# Nanobody substitutions at the interface with a Cyanobium DUF2555 protein

The target was a DUF2555 domain-containing protein from an unclassified Cyanobium.

Target sequence: MSASITPQHLEAFDEAGVAELARRLEEDDYPSPFDGLADWHLMRALAIHRPDLARPYVHLVDQEPFDED

Starting nanobody, numbered sequentially like the target: QVQLQESGGGLVQAGGSLRLSCAASGHIESINIMGWFRQAPGKEREFVGAIDWEIGIKSYADSVKDRFTISRDNAKNTVYLEMNNLKPEDTAVYYCAAMAIVLDQDGGIEKIVYWGQGTQVTVSS

Predicted starting complex, target first:
């Protein structure tokens, strides 16, 4: 299983798409942490490969929101 | 198509331990997250824990986080749930779940969730 987010996945995003992703992450707008972890992964990939879009939101992925043990 | 096969359920006394396994097969290259949910009789399915496959970040429901441990074996494409200090309220059908992040026809992002058939865990007092 090679689970990396590809650059092709990230081409789907524009400013509005990243803002909505950030809104969901910020508001914890998910049925469960299972869905939130996926969006965290997407934003983290955007911060690496599309910093033009992700720069205002990198604070949402600077810490590990789901590994709190 | 992704197939998830759970094993390891059973009957155990309160305070006991069980280890559940979930092996993934099929088109698993797009799976990013695997985890566990459970459903007790008359209740809605609830989140138990998840692990991200690439970096191994883990998340747990508050009710289990000091007692349950999720882990993975990359070579076997298998996620595990070690359940310790089991309580009668942990009695449920436990479901393995996997999430794939894929591109749809319009170039958008789609999240697809695959479910196993479930394995029964019963904790007697």

All structures and binding outcomes below were computed, and none rests on an experimental measurement.

## CDR contacts around target Ala38

The first variant combined Ile33→Val in CDR1, Ile55→Arg in CDR2 and Ile109→Pro in CDR3, and was predicted to leave affinity about unchanged. Val33 still packed against target Phe34, Leu37 and Ala38. Arg55 exchanged target Trp40 for His41 and Arg44, forming a salt bridge with Glu64 but approaching the like charge of Arg44. Pro109 kept target Phe13 and lost His9 and Ala12. Gains and losses may have cancelled, and the starting design remained the parent.

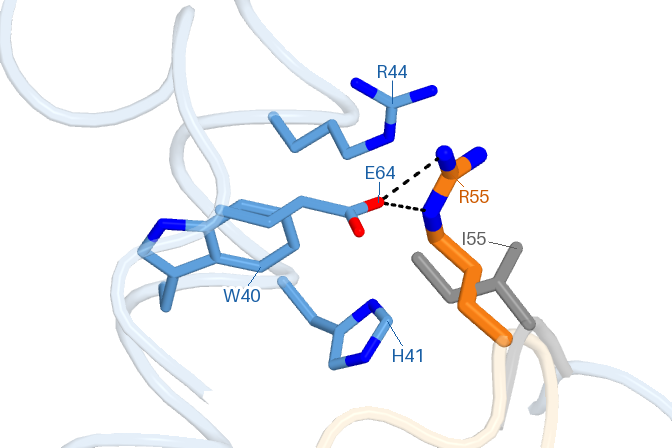
Ile55→Arg beside target Trp40, His41, Arg44 and Glu64, with the old side chain gray, the new one orange and target residues blue. Each close-up shows one of several predicted models, with close polar atoms joined by dashes; the text follows the consensus of the predictions, so the two can differ.

Introducing Ile101→Pro into CDR3 lowered predicted affinity. Isoleucine had packed against target Ala38 and Leu42, and its backbone had hydrogen-bonded to His9. The variant could not be placed reliably, perhaps because proline restricts the backbone and lacks an amide hydrogen.

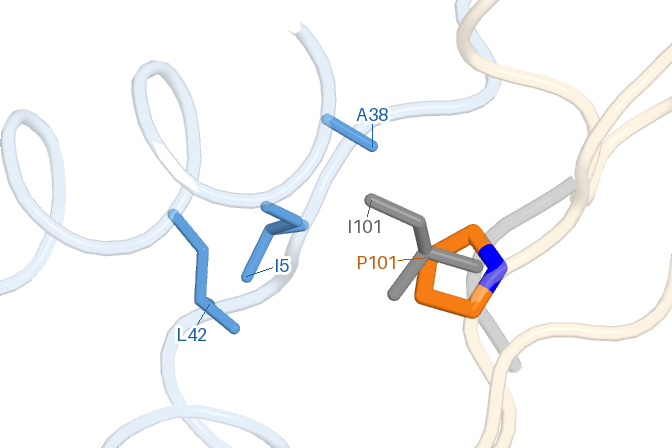
Ile101→Pro with target Ile5, Ala38 and Leu42.

Ile28→Ala in CDR1 with Lys111→Arg in CDR3 seemed not to matter for modelled binding, and the parent was kept. Arginine reproduced lysine's salt bridge with target Asp39 and its proximity to the positive Arg24. Binder positions 28 and 31 both lost their packing against target Met1, suggesting that it contributed little.

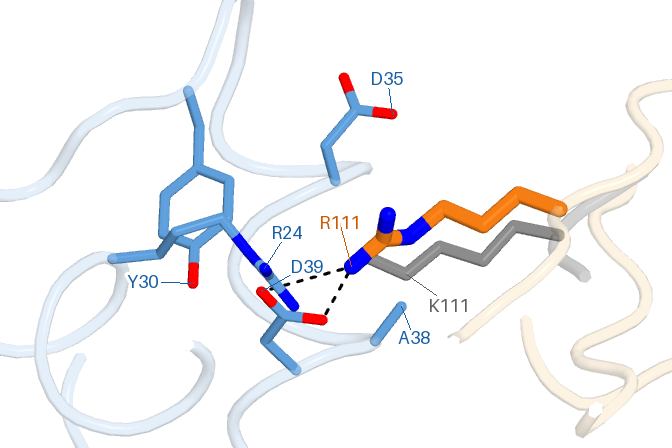
Lys111→Arg with target Arg24, Asp35 and Asp39.

Asn32→Tyr in CDR1 gave a predicted gain in affinity and became the new parent. Asparagine had hydrogen-bonded to the backbone of target Ala3, whereas tyrosine packed against Ile5, Ala38 and His41. Covering this partly nonpolar surface with a ring apparently outweighed losing both the hydrogen bond and the contacts of binder Ile28, Ile31 and Trp53 with target Met1.

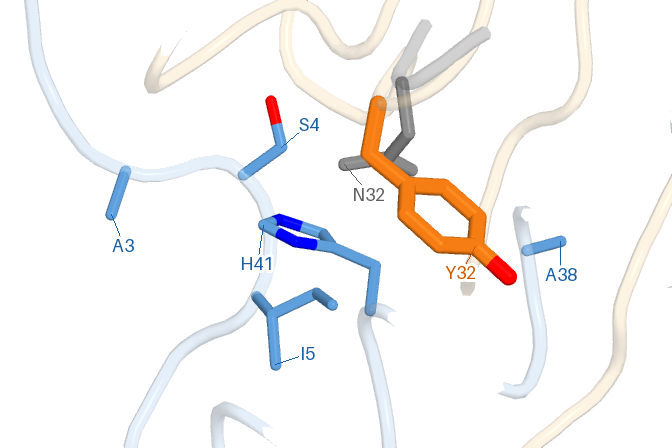
Asn32→Tyr with target Ala3, Ile5, Ala38 and His41.

Introducing Met99→Trp into CDR3 sharply lowered predicted affinity. Methionine had lain against target Phe34, Asp35 and Ala38, and no dependable complex emerged without it. A broad, rigid indole may not fit where a flexible chain did.

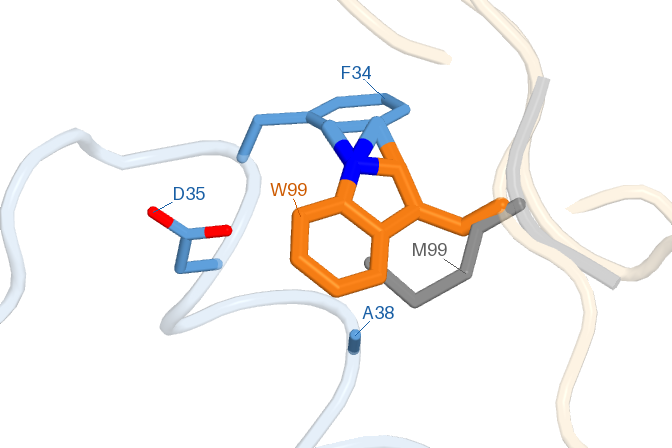
Met99→Trp with target Phe34, Asp35 and Ala38.

## The surfaces near target His41 and Asp39

Ile31→Leu in CDR1 with Asp52→Gly in CDR2 seemed to hurt modelled binding. In the parent, the Ile31 backbone had hydrogen-bonded to target Ser4, and Asp52 had only grazed His41. The variant's position was uncertain, and these contacts did not explain the loss.

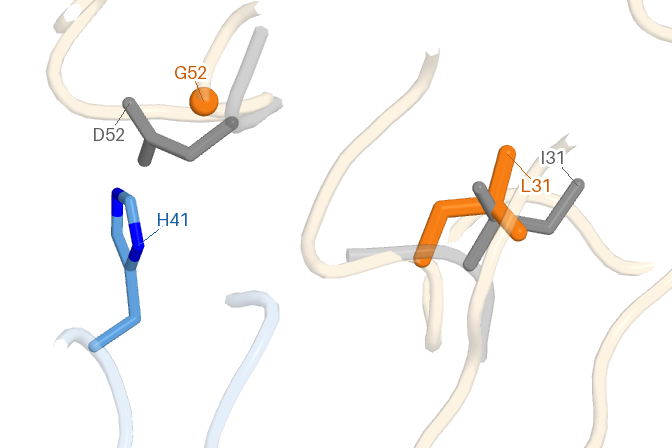
Ile31→Leu and Asp52→Gly with target His41.

Ile55→Val was predicted to make little difference and was not retained. The shorter side chain only brushed target His41 and Arg44, against which isoleucine had packed, so close packing there appeared dispensable.

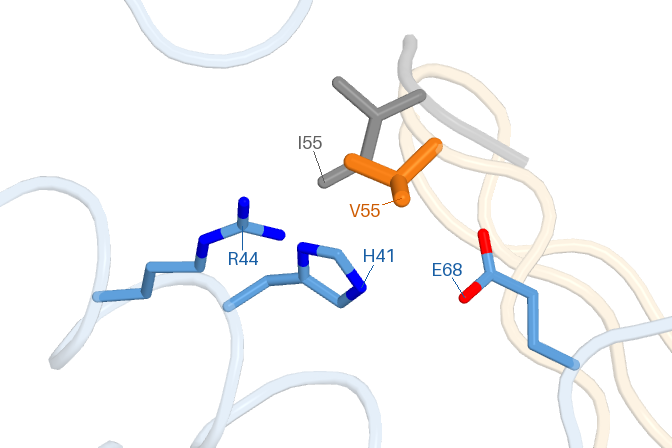
Ile55→Val with target His41 and Arg44.

Introducing Ile55→Gln and Lys111→Asp greatly reduced predicted affinity and left the binding geometry unresolved. Aspartate put a negative charge where lysine had paired with target Asp39, making repulsion plausible. A contribution from the polar glutamine, in the position facing target His41 and Arg44, could not be excluded.

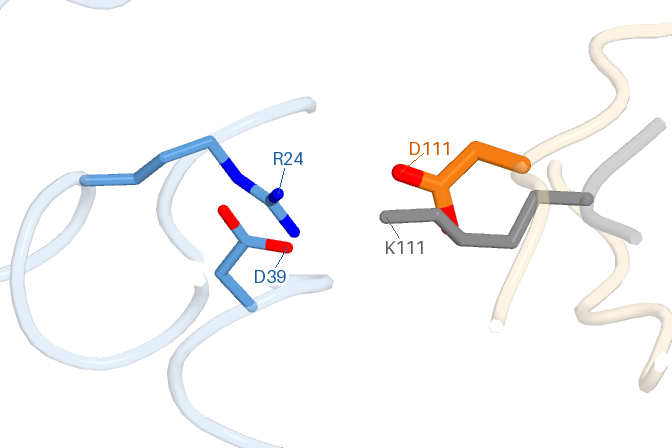
Lys111→Asp with target Arg24 and Asp39.

Tyr32→Phe, Met99→Pro and Ile109→Met together seemed to hurt modelled binding severely, and no reliable arrangement was found. Phenylalanine removed the hydroxyl from the ring facing target Ile5, Ala38 and His41, proline constrained CDR3 beside Phe34, and methionine replaced the branched chain against His9 and Phe13. Their effects could not be separated.

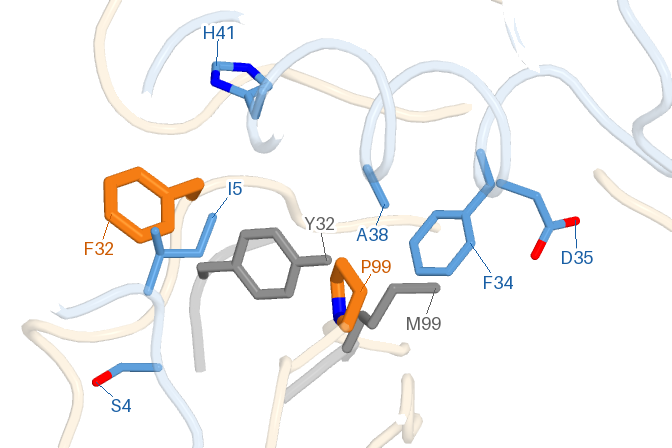
Tyr32→Phe and Met99→Pro with target Ile5, Phe34, Asp35, Ala38 and His41.

The CDR3 substitutions Ala97→Ile, Ile101→Asn and Lys111→Tyr brought a predicted loss of affinity, again without a trustworthy placement. They added bulk beside target Phe34, made the side chain facing His9 and Leu42 polar, and removed the charge paired with Asp39. Any of these could have been responsible.

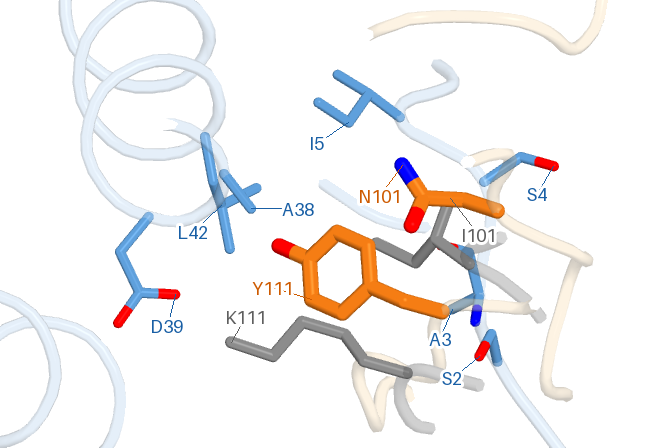
Ile101→Asn and Lys111→Tyr with target Ile5, Ala38, Asp39 and Leu42.

Introducing Ile31→Met and Lys111→Trp lowered predicted affinity. Met31 lost the backbone hydrogen bond to target Ser4 and only skimmed Ala3. Trp111 replaced the Asp39 salt bridge with glancing contacts to target Ala38, Asp39 and Leu42. Polar interactions thus appeared to have been surrendered for little packing.

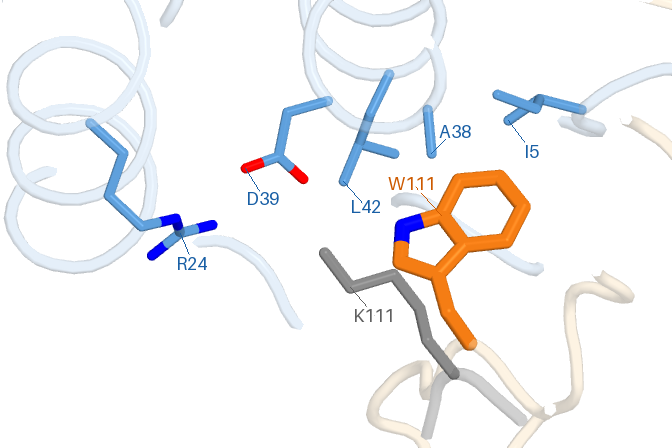
Lys111→Trp with target Arg24, Ala38, Asp39 and Leu42.

## CDR2 and the target's Trp40 and C-terminal loop

Ile57→Asn in CDR2 with Gly107→Leu in CDR3 seemed to weaken modelled binding, leaving no well-defined complex. Ile57 had packed against target Trp40 and Pro65, nonpolar partners that may suit asparagine poorly. Leucine might also have crowded target Ala12 or stiffened the loop.

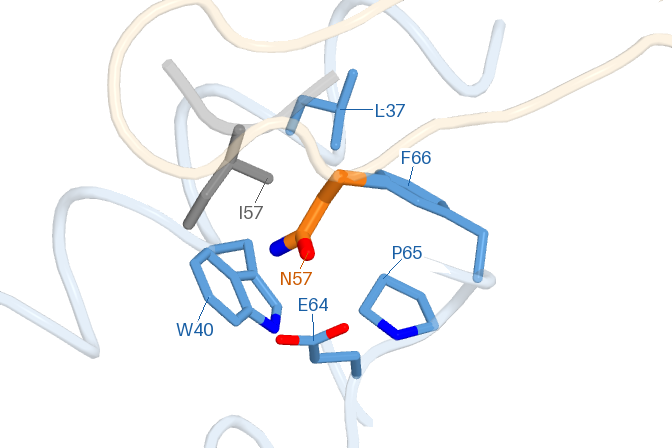
Ile57→Asn with target Leu37, Trp40, Pro65 and Phe66.

Ile57→Tyr with Ile101→Lys produced a large predicted loss and could not be positioned with confidence. Tyrosine may have been too bulky beside target Trp40 and Pro65, or lysine's charge unsuitable beside His9 and Leu42.

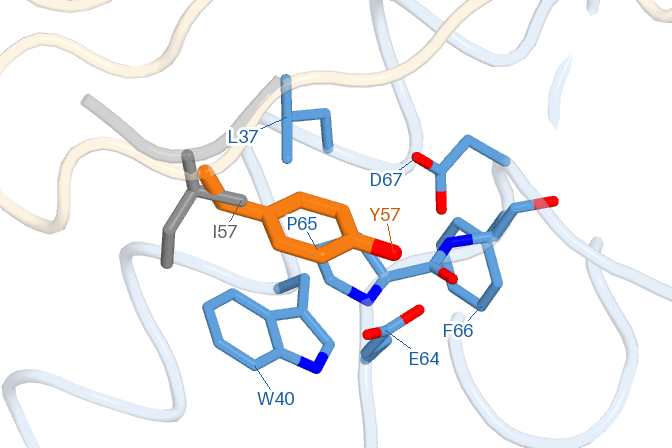
Ile57→Tyr, with the variant laid onto the parent's pose, beside target Leu37, Trp40, Pro65 and Phe66.

Introducing Asp52→His, Glu54→Arg and Ile55→Tyr into CDR2 markedly lowered predicted affinity, and no credible binding mode emerged. The original residues had faced target His41, Ala3 and the His41–Arg44 pair, respectively. The added bulk may have crowded the site, and the loss of negative charge near target Arg44 may also have mattered.

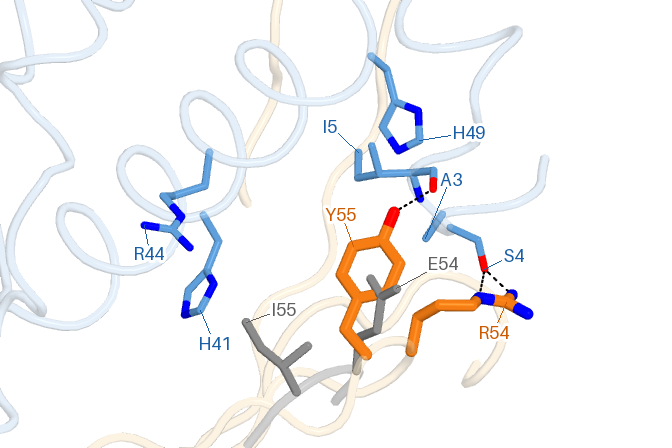
Glu54→Arg and Ile55→Tyr with target Ala3, His41 and Arg44.

Asp52→Ser with Ser59→Val, both in CDR2, seemed to help modelled binding, and this variant became the parent. Serine packed against and hydrogen-bonded to target His41, which aspartate had scarcely reached. Valine left target Asp67 for the nonpolar Pro33, Leu37 and Phe66, while binder Ile57 also gained contact with Phe66. Both substitutions looked complementary to their surroundings, but neither was tested alone.

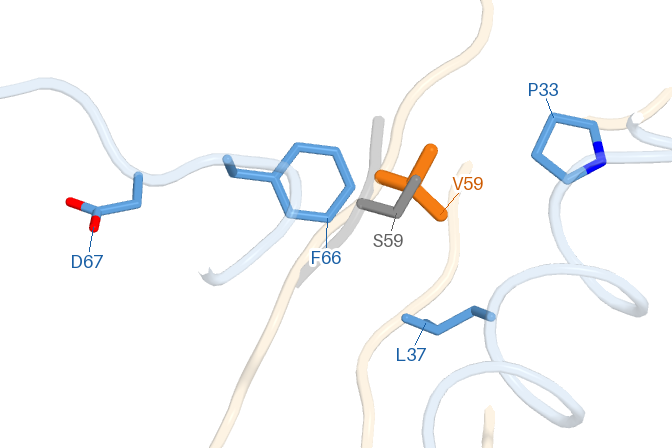
Ser59→Val with target Pro33, Leu37, Phe66 and Asp67.

## CDR3 against target His9 and Asp35

Ile51→Phe in CDR2 with Ile101→Thr gave a large predicted drop in affinity. Phe51, like isoleucine, made only marginal contact with target Leu37. Thr101 merely brushed target Ser4, Ile5, His9 and Leu42, losing the firm packing against the last two. Binder Ile55 gained target Trp40, but Val59 lost Leu37. Weaker packing at 101 was a plausible cause, although phenylalanine could have disturbed CDR2.

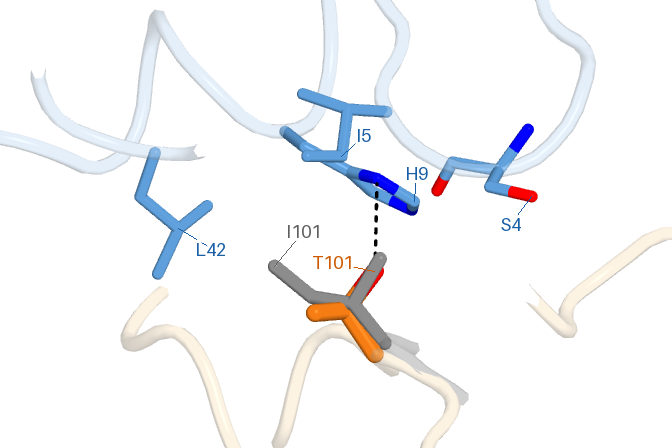
Ile101→Thr with target Ser4, Ile5, His9 and Leu42.

Introducing Val102→Thr into CDR3 preserved predicted affinity, and the parent stood. These similarly shaped residues both lay at the fringe of target His9, where polarity seemed unimportant. Binder Ile57 lost target Phe66 without evident cost.

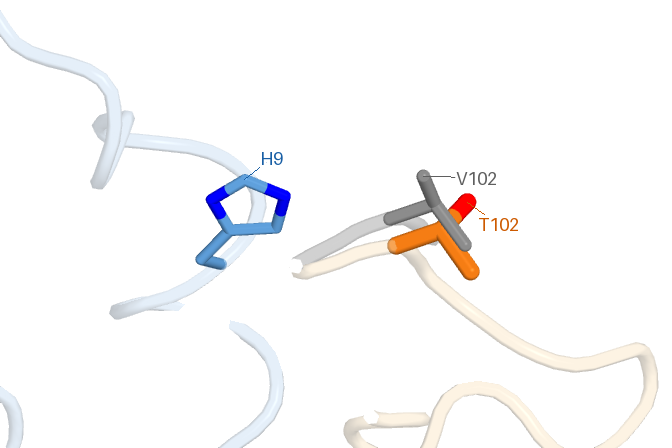
Val102→Thr with target His9.

Ile55→Leu, Met99→Arg and Lys111→Gln together seemed to help modelled binding and were carried forward. Leu55 maintained the packing against target His41 and Arg44. Arg99 kept target Phe34 and Ala38 and added a salt bridge with Asp35. Gln111, only lightly touching target Ala38 and Leu42, gave up the Asp39 bridge but removed the like charge near Arg24. Binder Ile57, Val59 and Ile101 lost target Phe66, Leu37 and Leu42, respectively. Relocating the positive charge may have explained the gain, though no substitution was isolated.

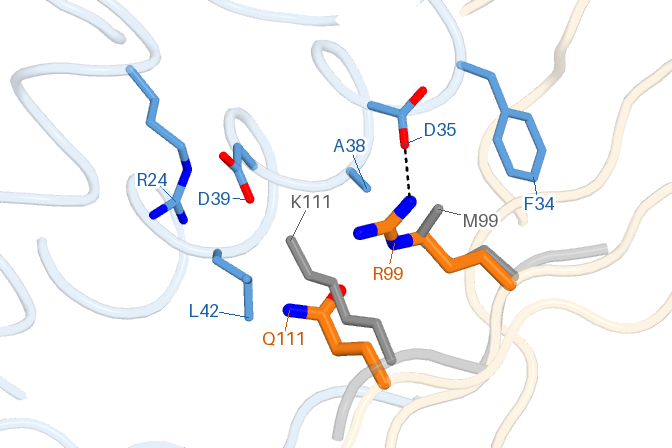
Met99→Arg and Lys111→Gln with target Arg24, Phe34, Asp35 and Asp39.

## The interface as a whole

This last variant was the best overall, carrying Asn32→Tyr, Asp52→Ser, Ile55→Leu, Ser59→Val, Met99→Arg and Lys111→Gln. It was predicted to bind far better than the starting design, with a moderately confident interface.

Final sequence: QVQLQESGGGLVQAGGSLRLSCAASGHIESIYIMGWFRQAPGKEREFVGAISWELGIKVYADSVKDRFTISRDNAKNTVYLEMNNLKPEDTAVYYCAARAIVLDQDGGIEQIVYWGQGTQVTVSS

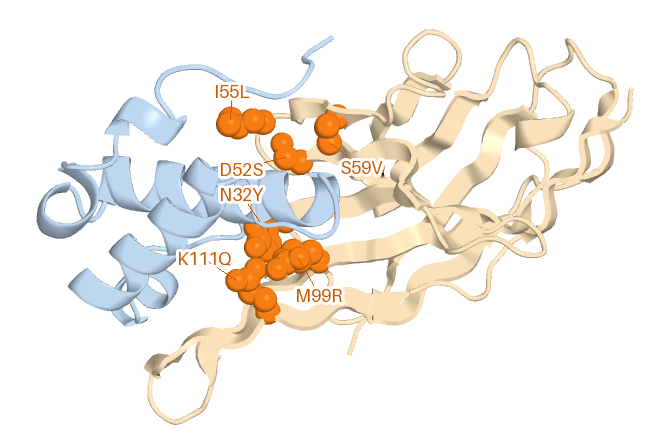
The final complex, with the target pale blue, the binder pale orange and side chains differing from the start as orange spheres.

The predictions favored a nonpolar core around target Phe34, supplied by binder Ile33, Phe37, Phe47, Ala97 and Val113, although most of these were never varied. The clearest single gain was tyrosine at binder position 32, against target Ile5, Ala38 and His41. In CDR2, they favored a small hydrogen-bonding residue at 52 for target His41, and aliphatic residues at 57 and 59 for Trp40, Pro33 and Phe66, while 55 tolerated several side chains. In CDR3, they favored isoleucine at 101 against target His9, and a long, flexible, positive residue at 99 for Asp35, accompanied by neutral glutamine at 111.

They argued against tryptophan at binder position 99 and proline at 101. On weaker evidence from combined substitutions, they also disfavored polar residues at 101, asparagine or tyrosine at 57, acidic or aromatic residues at 111, and added bulk across positions 52 to 55.